Mutations in a minibinder against a tail fiber protein

The target was a tail fiber protein, or possibly one domain of it.

Target sequence: MATYYSTEYTNLNNKTRNSPNTGGGVQYQYAQFTGQALSSSDSVSMVTLPQGAKVLPISKIIISDLESSATVNVGFGAHTNASSGAAVAADADAFCSAIAADSARTETFLTEATTHDDGFTFTGTGDITIALGAGTSVSADTFDLHVFYTVGGE

Starting binder: SSYFMKQLNKIVDIVIAVLQKGRKEGNWDFDEMAKEVMERARKEGLDEDIAREMLRVMLPPVLNQ

Structure prediction before any mutation:
């Protein structure tokens, strides 16, 4: 007769709640950082991605209106290549460099369409980081990170 | 695949815009957000299956923060 899925109606649209392998392989992580003022050169580890994660250029950062002259870098932290054991150095602006955040901003990773359509691949478990290149933030400021990635080749 | 990624990027932009509106207005009605995303995707002729998938993966983490 009647089936009650009212609060699940959004879940009905998500009934194909797939494992990463059945949903086309694209995976997603979200993190928000707020409640802590940052100084220049401070950094935040936002999300951790597994070995083999290839960061896609549709990923985005959303930054509130920071203090005057503030800039933001988005990159990855130091990690270890899981296959070789070799150290992989941090690259603080690998995905976004010197975003002018003296006004509210939404910035897409790797805005070059052709040369970076594959994105960066983590060779071992590692973090995506944000850092102030210049200026400061206050505790009310927010940083929202939307990361899209694939694991294991395609 | 470039076309697929452009579709995906546009859908992601729509989802983010709807989420930011909800945050700004203090309105976290999951069902209403999904309806708005699907309507906007439809208006732009975007792939509705992709839009549903992006809703499925994006809304829960953001709403549950």
């Amino acid at each position: 007769m009647a089936t009650y899925y009212s609060t699940e109606y959004t879940n009905l649209n998500n009934k194909t709640r797939n494992s990463p392998n059945t949903g086309g392989g694209v995976q997603y992580q979200y993190a928000q950082f707020t409640g802590q003022a940052l100084s220049s050169s401070d950094s935040v580890s936002m999300v951790t991605l597994p070995q083999g994660a290839k960061v896609l250029p549709i990923s985005k950062i959303i930054i509130s209106d920071l203090e005057s002259s503030a800039t933001v870098n988005v990159g990855f932290g130091a990690h270890t290549n899981a296959s070789s054991g070799a150290a992989v150095a941090a690259d603080a602006d690998a995905f976004c460099s010197a975003i002018a955040a003296d006004s509210a901003r939404t910035e897409t990773f790797l805005t070059e369409a052709t040369t970076h359509d594959d994105g960066f691949t983590f060779t071992g478990t590692g973090d995506i980081t944000i850092a102030l290149g210049a200026g400061t933030s206050v505790s009310a400021d927010t940083f929202d990170l939307h990361v899209f990635y694939t694991v294991g080749g395609e | 695949s470039s076309y697929f990624m452009k579709q995906l990027n546009k859908i992601v932009d729509i989802v983010i815009a709807v989420l930011q509106k909800g945050r700004k207005e203090g309105n976290w009605d999951f069902d209403e957000m999904a309806k708005e995303v699907m309507e906007r995707a439809r208006k732009e002729g975007l792939d509705e299956d992709i839009a549903r998938e992006m809703l499925r993966v994006m809304l829960p983490p953001v709403l549950n923060q």

All structures and binding outcomes here were predicted, and none was checked by experiment.

The starting binder was the first template, the best design so far, on which candidates were built. The first candidate changed Ile16 to Glu, in helix 1, where the isoleucine had rested against the target's Lys60, Ile62 and His146. With Glu16 in place, the binder was predicted to underperform the template by far. No reliable bound arrangement emerged, probably because a charge was costly to bury where a hydrophobic side chain had fitted.

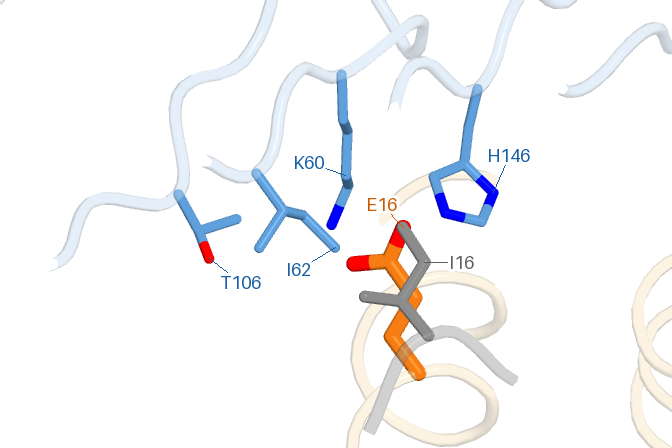
Ile16 to Glu near the target's Lys60, Ile62, Thr106 and His146, with the old side chain gray, the new one orange and target residues blue. In every panel, a dashed line is a polar contact in that particular model; some don't hold up in repeat predictions, and the text doesn't count them.

Next came Asn9 to Met in helix 1 and Pro61 to His in helix 3. Asn9 had touched the target's Ile58 and hydrogen-bonded to Lys60, while Pro61 lay against its Tyr28. The binder bearing both was expected to stick worse than the template. The new residues still met Ile58 and Tyr28, but the binder moved and the Lys60 bond vanished. Methionine's inability to replace that bond may have mattered, though neither mutation was tested alone.

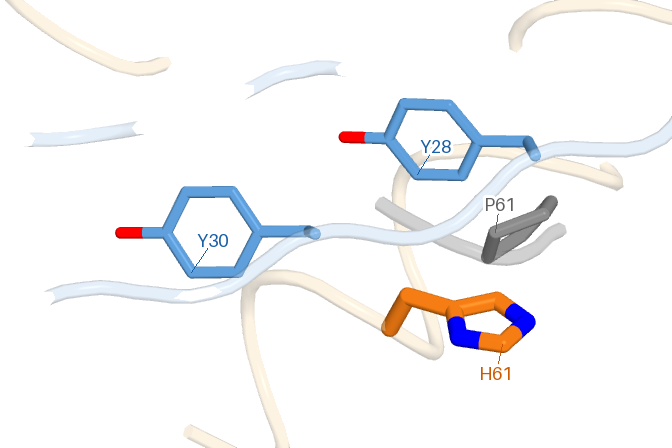
Pro61 to His beside the target's Tyr28 and Tyr30.

Val12 to Met was paired with Ile16 to Asn, replacing helix 1 residues that had met the target's Phe148 and its Lys60, Ile62 and His146, respectively. Together they pushed predicted binding sharply downward. The binder again lacked a credible placement. A polar residue at 16 was a plausible cause, but the longer methionine could also have crowded the interface.

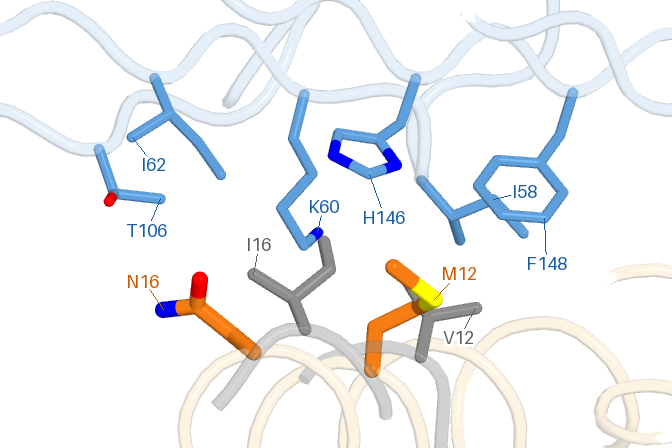
Val12 to Met and Ile16 to Asn, laid onto the earlier pose, with the target's Ile58, Lys60, Ile62, Thr106, His146 and Phe148.

Another candidate combined Asn9 to Ser with Pro61 to Lys, at the positions contacting the target's Ile58 and Lys60, and its Tyr28. With these in place, the binder outperformed the template in the prediction and replaced it. Ser9 touched Ile58 without the Lys60 bond, Lys61 lay against Tyr28, and the binder's Gln20 gained a hydrogen bond to the target's Thr106. Lysine's long hydrocarbon stem may have suited the aromatic ring, but the pairing left the credit uncertain.

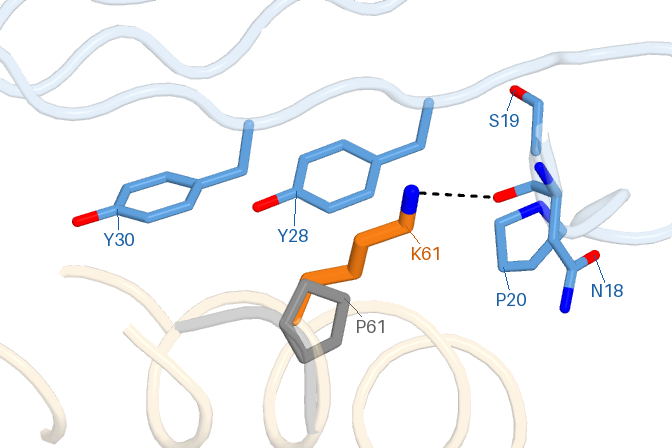
Pro61 to Lys, with the old binder laid onto the new pose, near the target's Asn18, Ser19, Pro20, Tyr28 and Tyr30.

Gln65 to Val altered the binder's last residue, which had touched the target's Glu8 and Tyr30. This candidate was predicted to stick about as well as the template, which was retained. Valine made no lasting contact, suggesting that the terminal contacts contributed little.

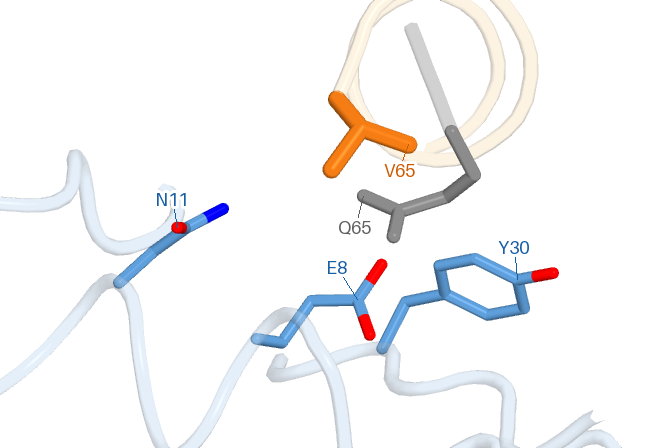
Gln65 to Val, with the old binder laid onto the new pose, near the target's Glu8, Asn11 and Tyr30.

Gln20 to Asn shortened a helix 1 side chain that had touched the target's Ile62 and hydrogen-bonded to Thr106. The mutation pushed predicted binding upward and entered the template. Asn20 kept the bond and left Ile62. Perhaps the shorter amide reached Thr106 with less flexibility to give up.

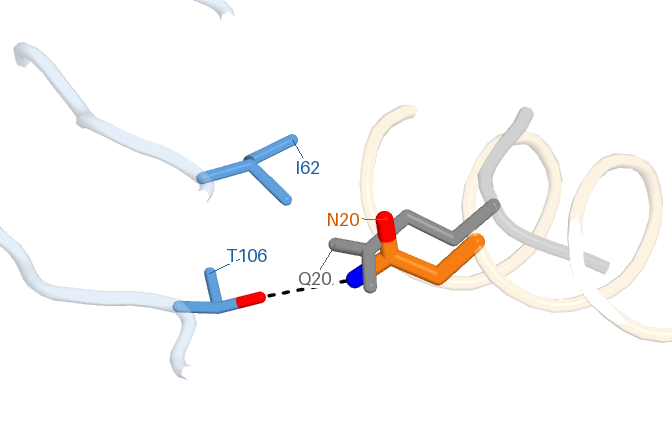
Gln20 to Asn beside the target's Ile62 and Thr106.

Leu19 to Ala trimmed a helix 1 residue that had only grazed the target's His146. With Ala19 in place, the modelled binder underperformed the template. Alanine fell out of contact, and the bond from Asn20 to the target's Thr106 disappeared, so leucine may have helped position its neighbor.

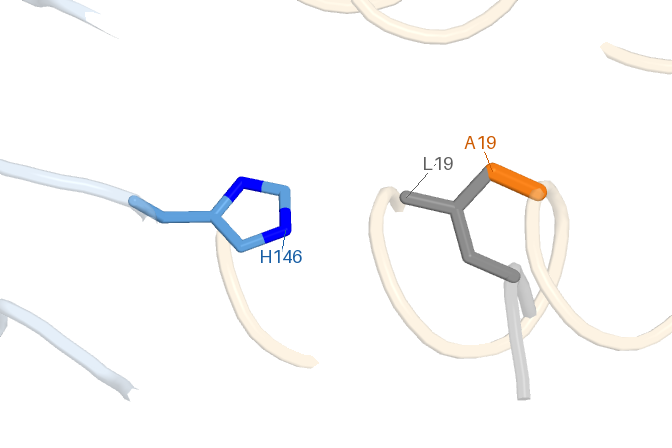
Leu19 to Ala near the target's His146.

Lys61 to Gly removed a side chain that had lain against the target's Tyr28 and Tyr30. The binder bearing it was predicted to stick far worse than the template. Glycine scarcely reached either ring, and the binder's Phe4 and Met5 lost their contacts with the target's Gly23, Gly24 and Ile58. Uncovering the tyrosines and loosening helix 3 could both have contributed.

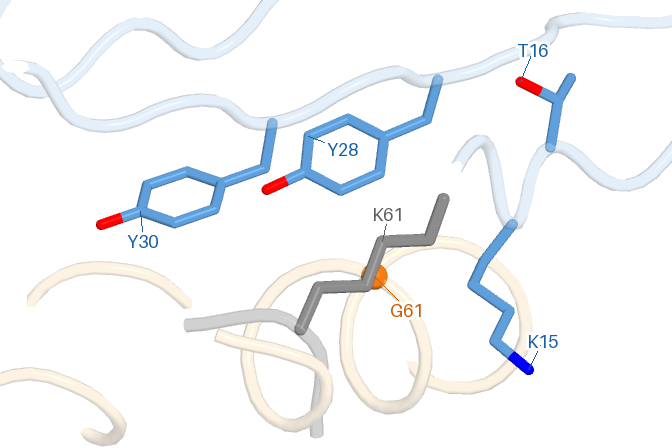
Lys61 to Gly near the target's Lys15, Thr16, Tyr28 and Tyr30.

Phe4 to Arg and Arg23 to Leu changed opposite ends of helix 1. Phe4 had covered the target's Gly23 and Gly24, and Arg23 had formed a salt bridge with its Asp144. The pair drove computed binding steeply downward. No dependable complex was obtained. Leucine could not pair with aspartate, a likely cost, although the effect of Arg4 was inseparable from it.

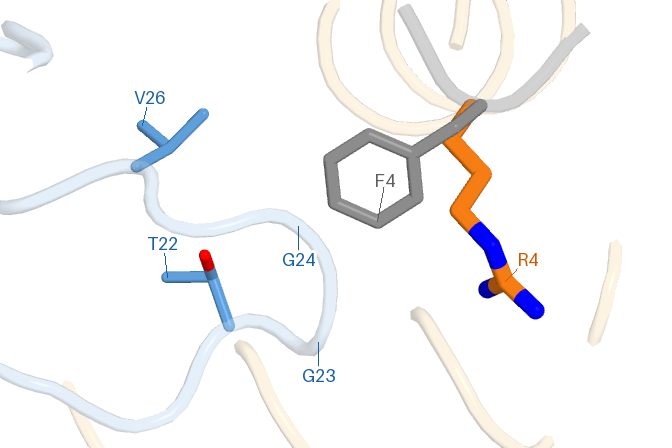
Phe4 to Arg, laid onto the earlier pose, near the target's Thr22, Gly23, Gly24 and Val26.

Gln65 to Tyr replaced a residue that by then hydrogen-bonded to the target's Glu8 and touched Tyr30. With Tyr65 in place, the binder roughly matched the template in predicted binding and was not adopted. The ring met Glu8, Tyr30 and Gln32 without the hydrogen bond. As with valine, the terminus seemed indifferent to the exchange.

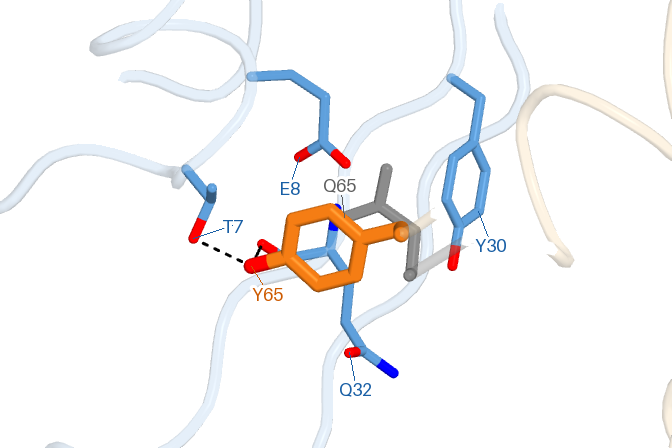
Gln65 to Tyr among the target's Thr7, Glu8, Tyr30 and Gln32.

Gln7 to Arg changed a helix 1 residue with no persistent target contact. The binder bearing Arg7 was expected to stick better than the template and succeeded it. Arginine also stayed clear of the target, but Ser9 now touched the target's Ile58 and made side-chain and backbone hydrogen bonds to Lys60. The binder's Phe4 let go of Gly23 and Gly24, and Leu8 of Val26. The benefit looked indirect, perhaps a reseating of the helix.

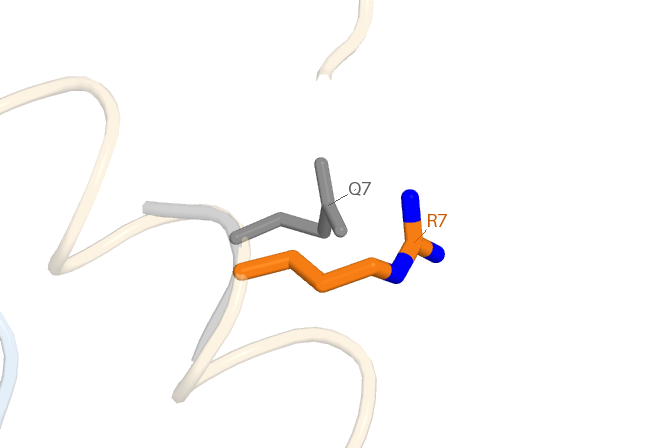
Gln7 to Arg, with the old binder laid onto the new pose and no target residue close enough to draw.

Ser9 to Asn restored the original residue where serine had been touching the target's Ile58 and bonding to Lys60. Predicted binding went essentially nowhere, and serine stayed. Asn9 kept the Ile58 contact and bonded to Lys60 without the backbone interaction, while the binder's Ile16 and Met58 lost the target's Ile62 and His146, respectively. Either small polar residue apparently sufficed, hinting that Lys61 had driven the earlier joint gain.

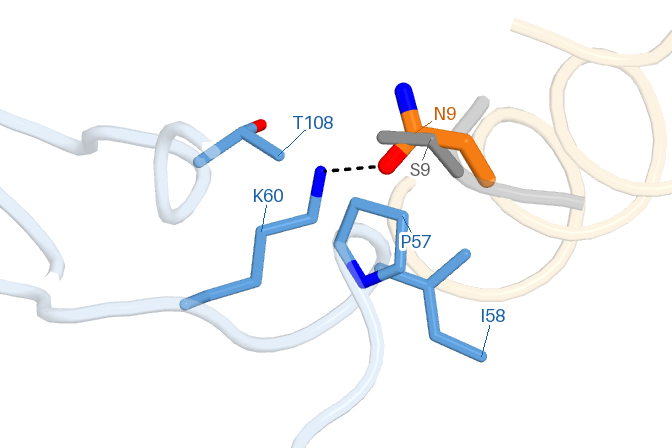
Ser9 to Asn near the target's Pro57, Ile58, Lys60 and Thr108.

Leu63 to Lys altered a helix 3 residue that did not engage the target. With Lys63 in place, the binder was computed to outperform the template and took over that role. Lysine made no steady contact either, and the binder's Met58 lost the target's His146. The contacts did not explain the gain.

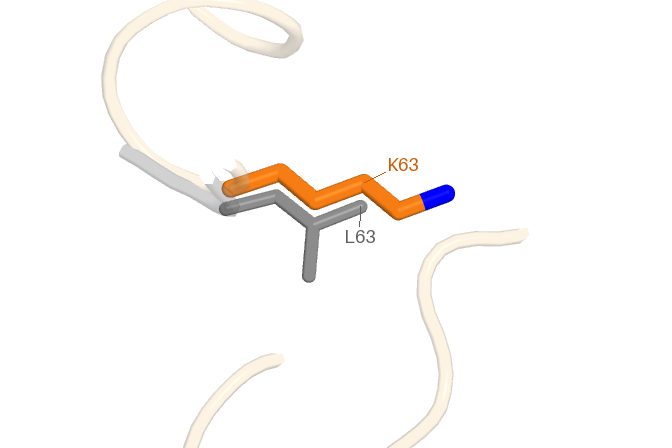
Leu63 to Lys, with no target residue close enough to draw.

Met58 to Val shortened a helix 3 side chain that had lain against the target's Tyr28 and Phe148. This candidate was predicted to stick worse than the template. Valine reached both rings, but the binder repositioned: its Met54 met Phe148, and its Arg23 lost a hydrogen bond to the target's Tyr30. A short, branched residue probably filled the space less well than flexible methionine.

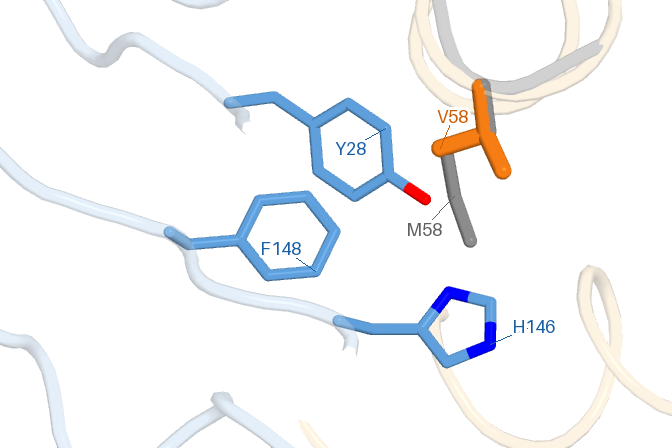
Met58 to Val, with the old binder laid onto the new pose, near the target's Tyr28, His146 and Phe148.

Ser9 to Tyr put a ring where serine had hydrogen-bonded to the target's Lys60. The mutation pushed predicted binding far downward. Tyr9 leaned on the target's Pro57 and Ile58 without bonding to Lys60, and the binder's Ile16 lost Ile62. That last loss had been tolerated with Asn9, so bulk and the missing Lys60 bonds were likelier causes.

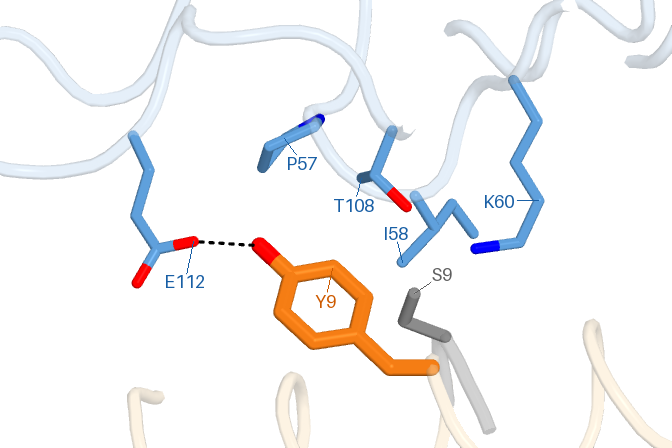
Ser9 to Tyr near the target's Pro57, Ile58, Lys60, Thr108 and Glu112.

Glu25 to Gln, away from the target in helix 1, accompanied Val62 to Met in helix 3, where valine had touched the target's Tyr30. With both in place, the modelled binder about matched the template, which was kept. Gln25 remained out of contact, while Met62 reached His146 as well as Tyr30. The longer side chain seemed tolerated, unless the mutations offset each other.

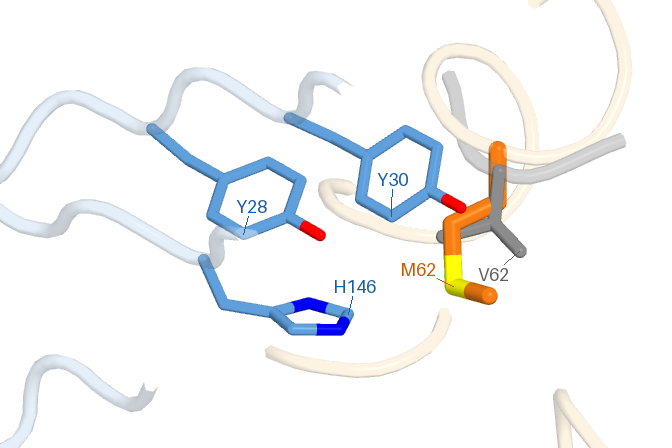
Val62 to Met near the target's Tyr28, Tyr30 and His146.

Ser9 to Trp again replaced the serine bonded to the target's Lys60. The binder bearing Trp9 was predicted to stick far worse than the template. Tryptophan hydrogen-bonded to the target's Pro57 backbone and touched Pro57, Ile58 and Thr108, and the binder's Gln65 bonded to the Gln32 backbone. However, the Lys60 bonds disappeared, and the binder's Met5 and Ile16 lost Pro57 and Ile62. New contacts apparently could not compensate for a bulky ring beside Lys60.

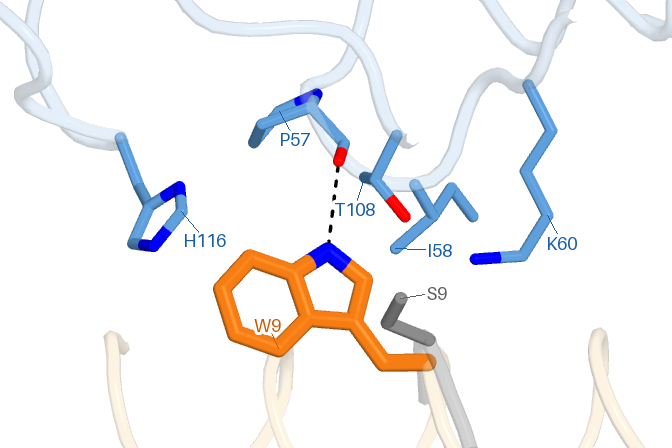
Ser9 to Trp near the target's Pro57, Ile58, Lys60, Thr108 and His116.

The best design carried Gln7 to Arg, Asn9 to Ser, Gln20 to Asn, Pro61 to Lys and Leu63 to Lys. Its interface was confidently modelled, and its predicted binding far exceeded that of the starting binder.

Final binder: SSYFMKRLSKIVDIVIAVLNKGRKEGNWDFDEMAKEVMERARKEGLDEDIAREMLRVMLPKVKNQ

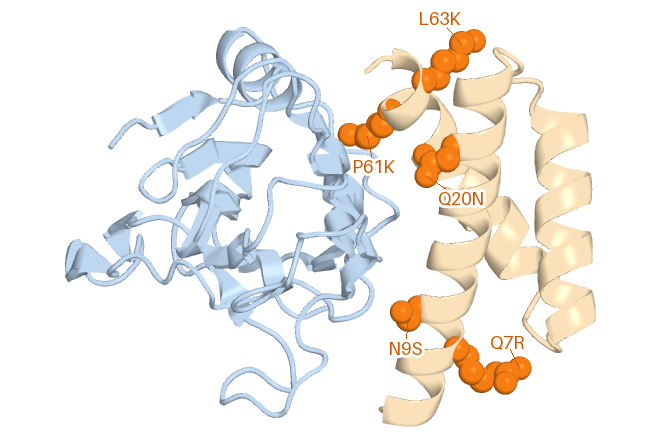
The final complex, with the target pale blue, the binder pale orange and side chains differing from the start as orange spheres.

Along helix 1, the predictions favored hydrophobic Val12 and Ile16 against the target's Ile58, Lys60, Ile62, His146 and Phe148, supported by Leu19. The target's Lys60 was best served by a small polar residue at binder position 9, alongside a salt bridge from Asp13, which was never varied. Arg23 paired with the target's Asp144 and Tyr30. Asn was preferred to Gln at 20, although its Thr106 bond was absent from the final model.

Along helix 3, the predictions favored long side chains at 58 and 61, with Val57 and Val62 helping to cover the target's Tyr28, Tyr30 and Phe148. Arg7 and Lys63 helped without direct contact, and position 65 was permissive. The choices to avoid were large aromatics at 9, acidic and probably other polar residues at 16, shortened side chains at 19, 58 or 61 and, less certainly, loss of the positive charge at 23.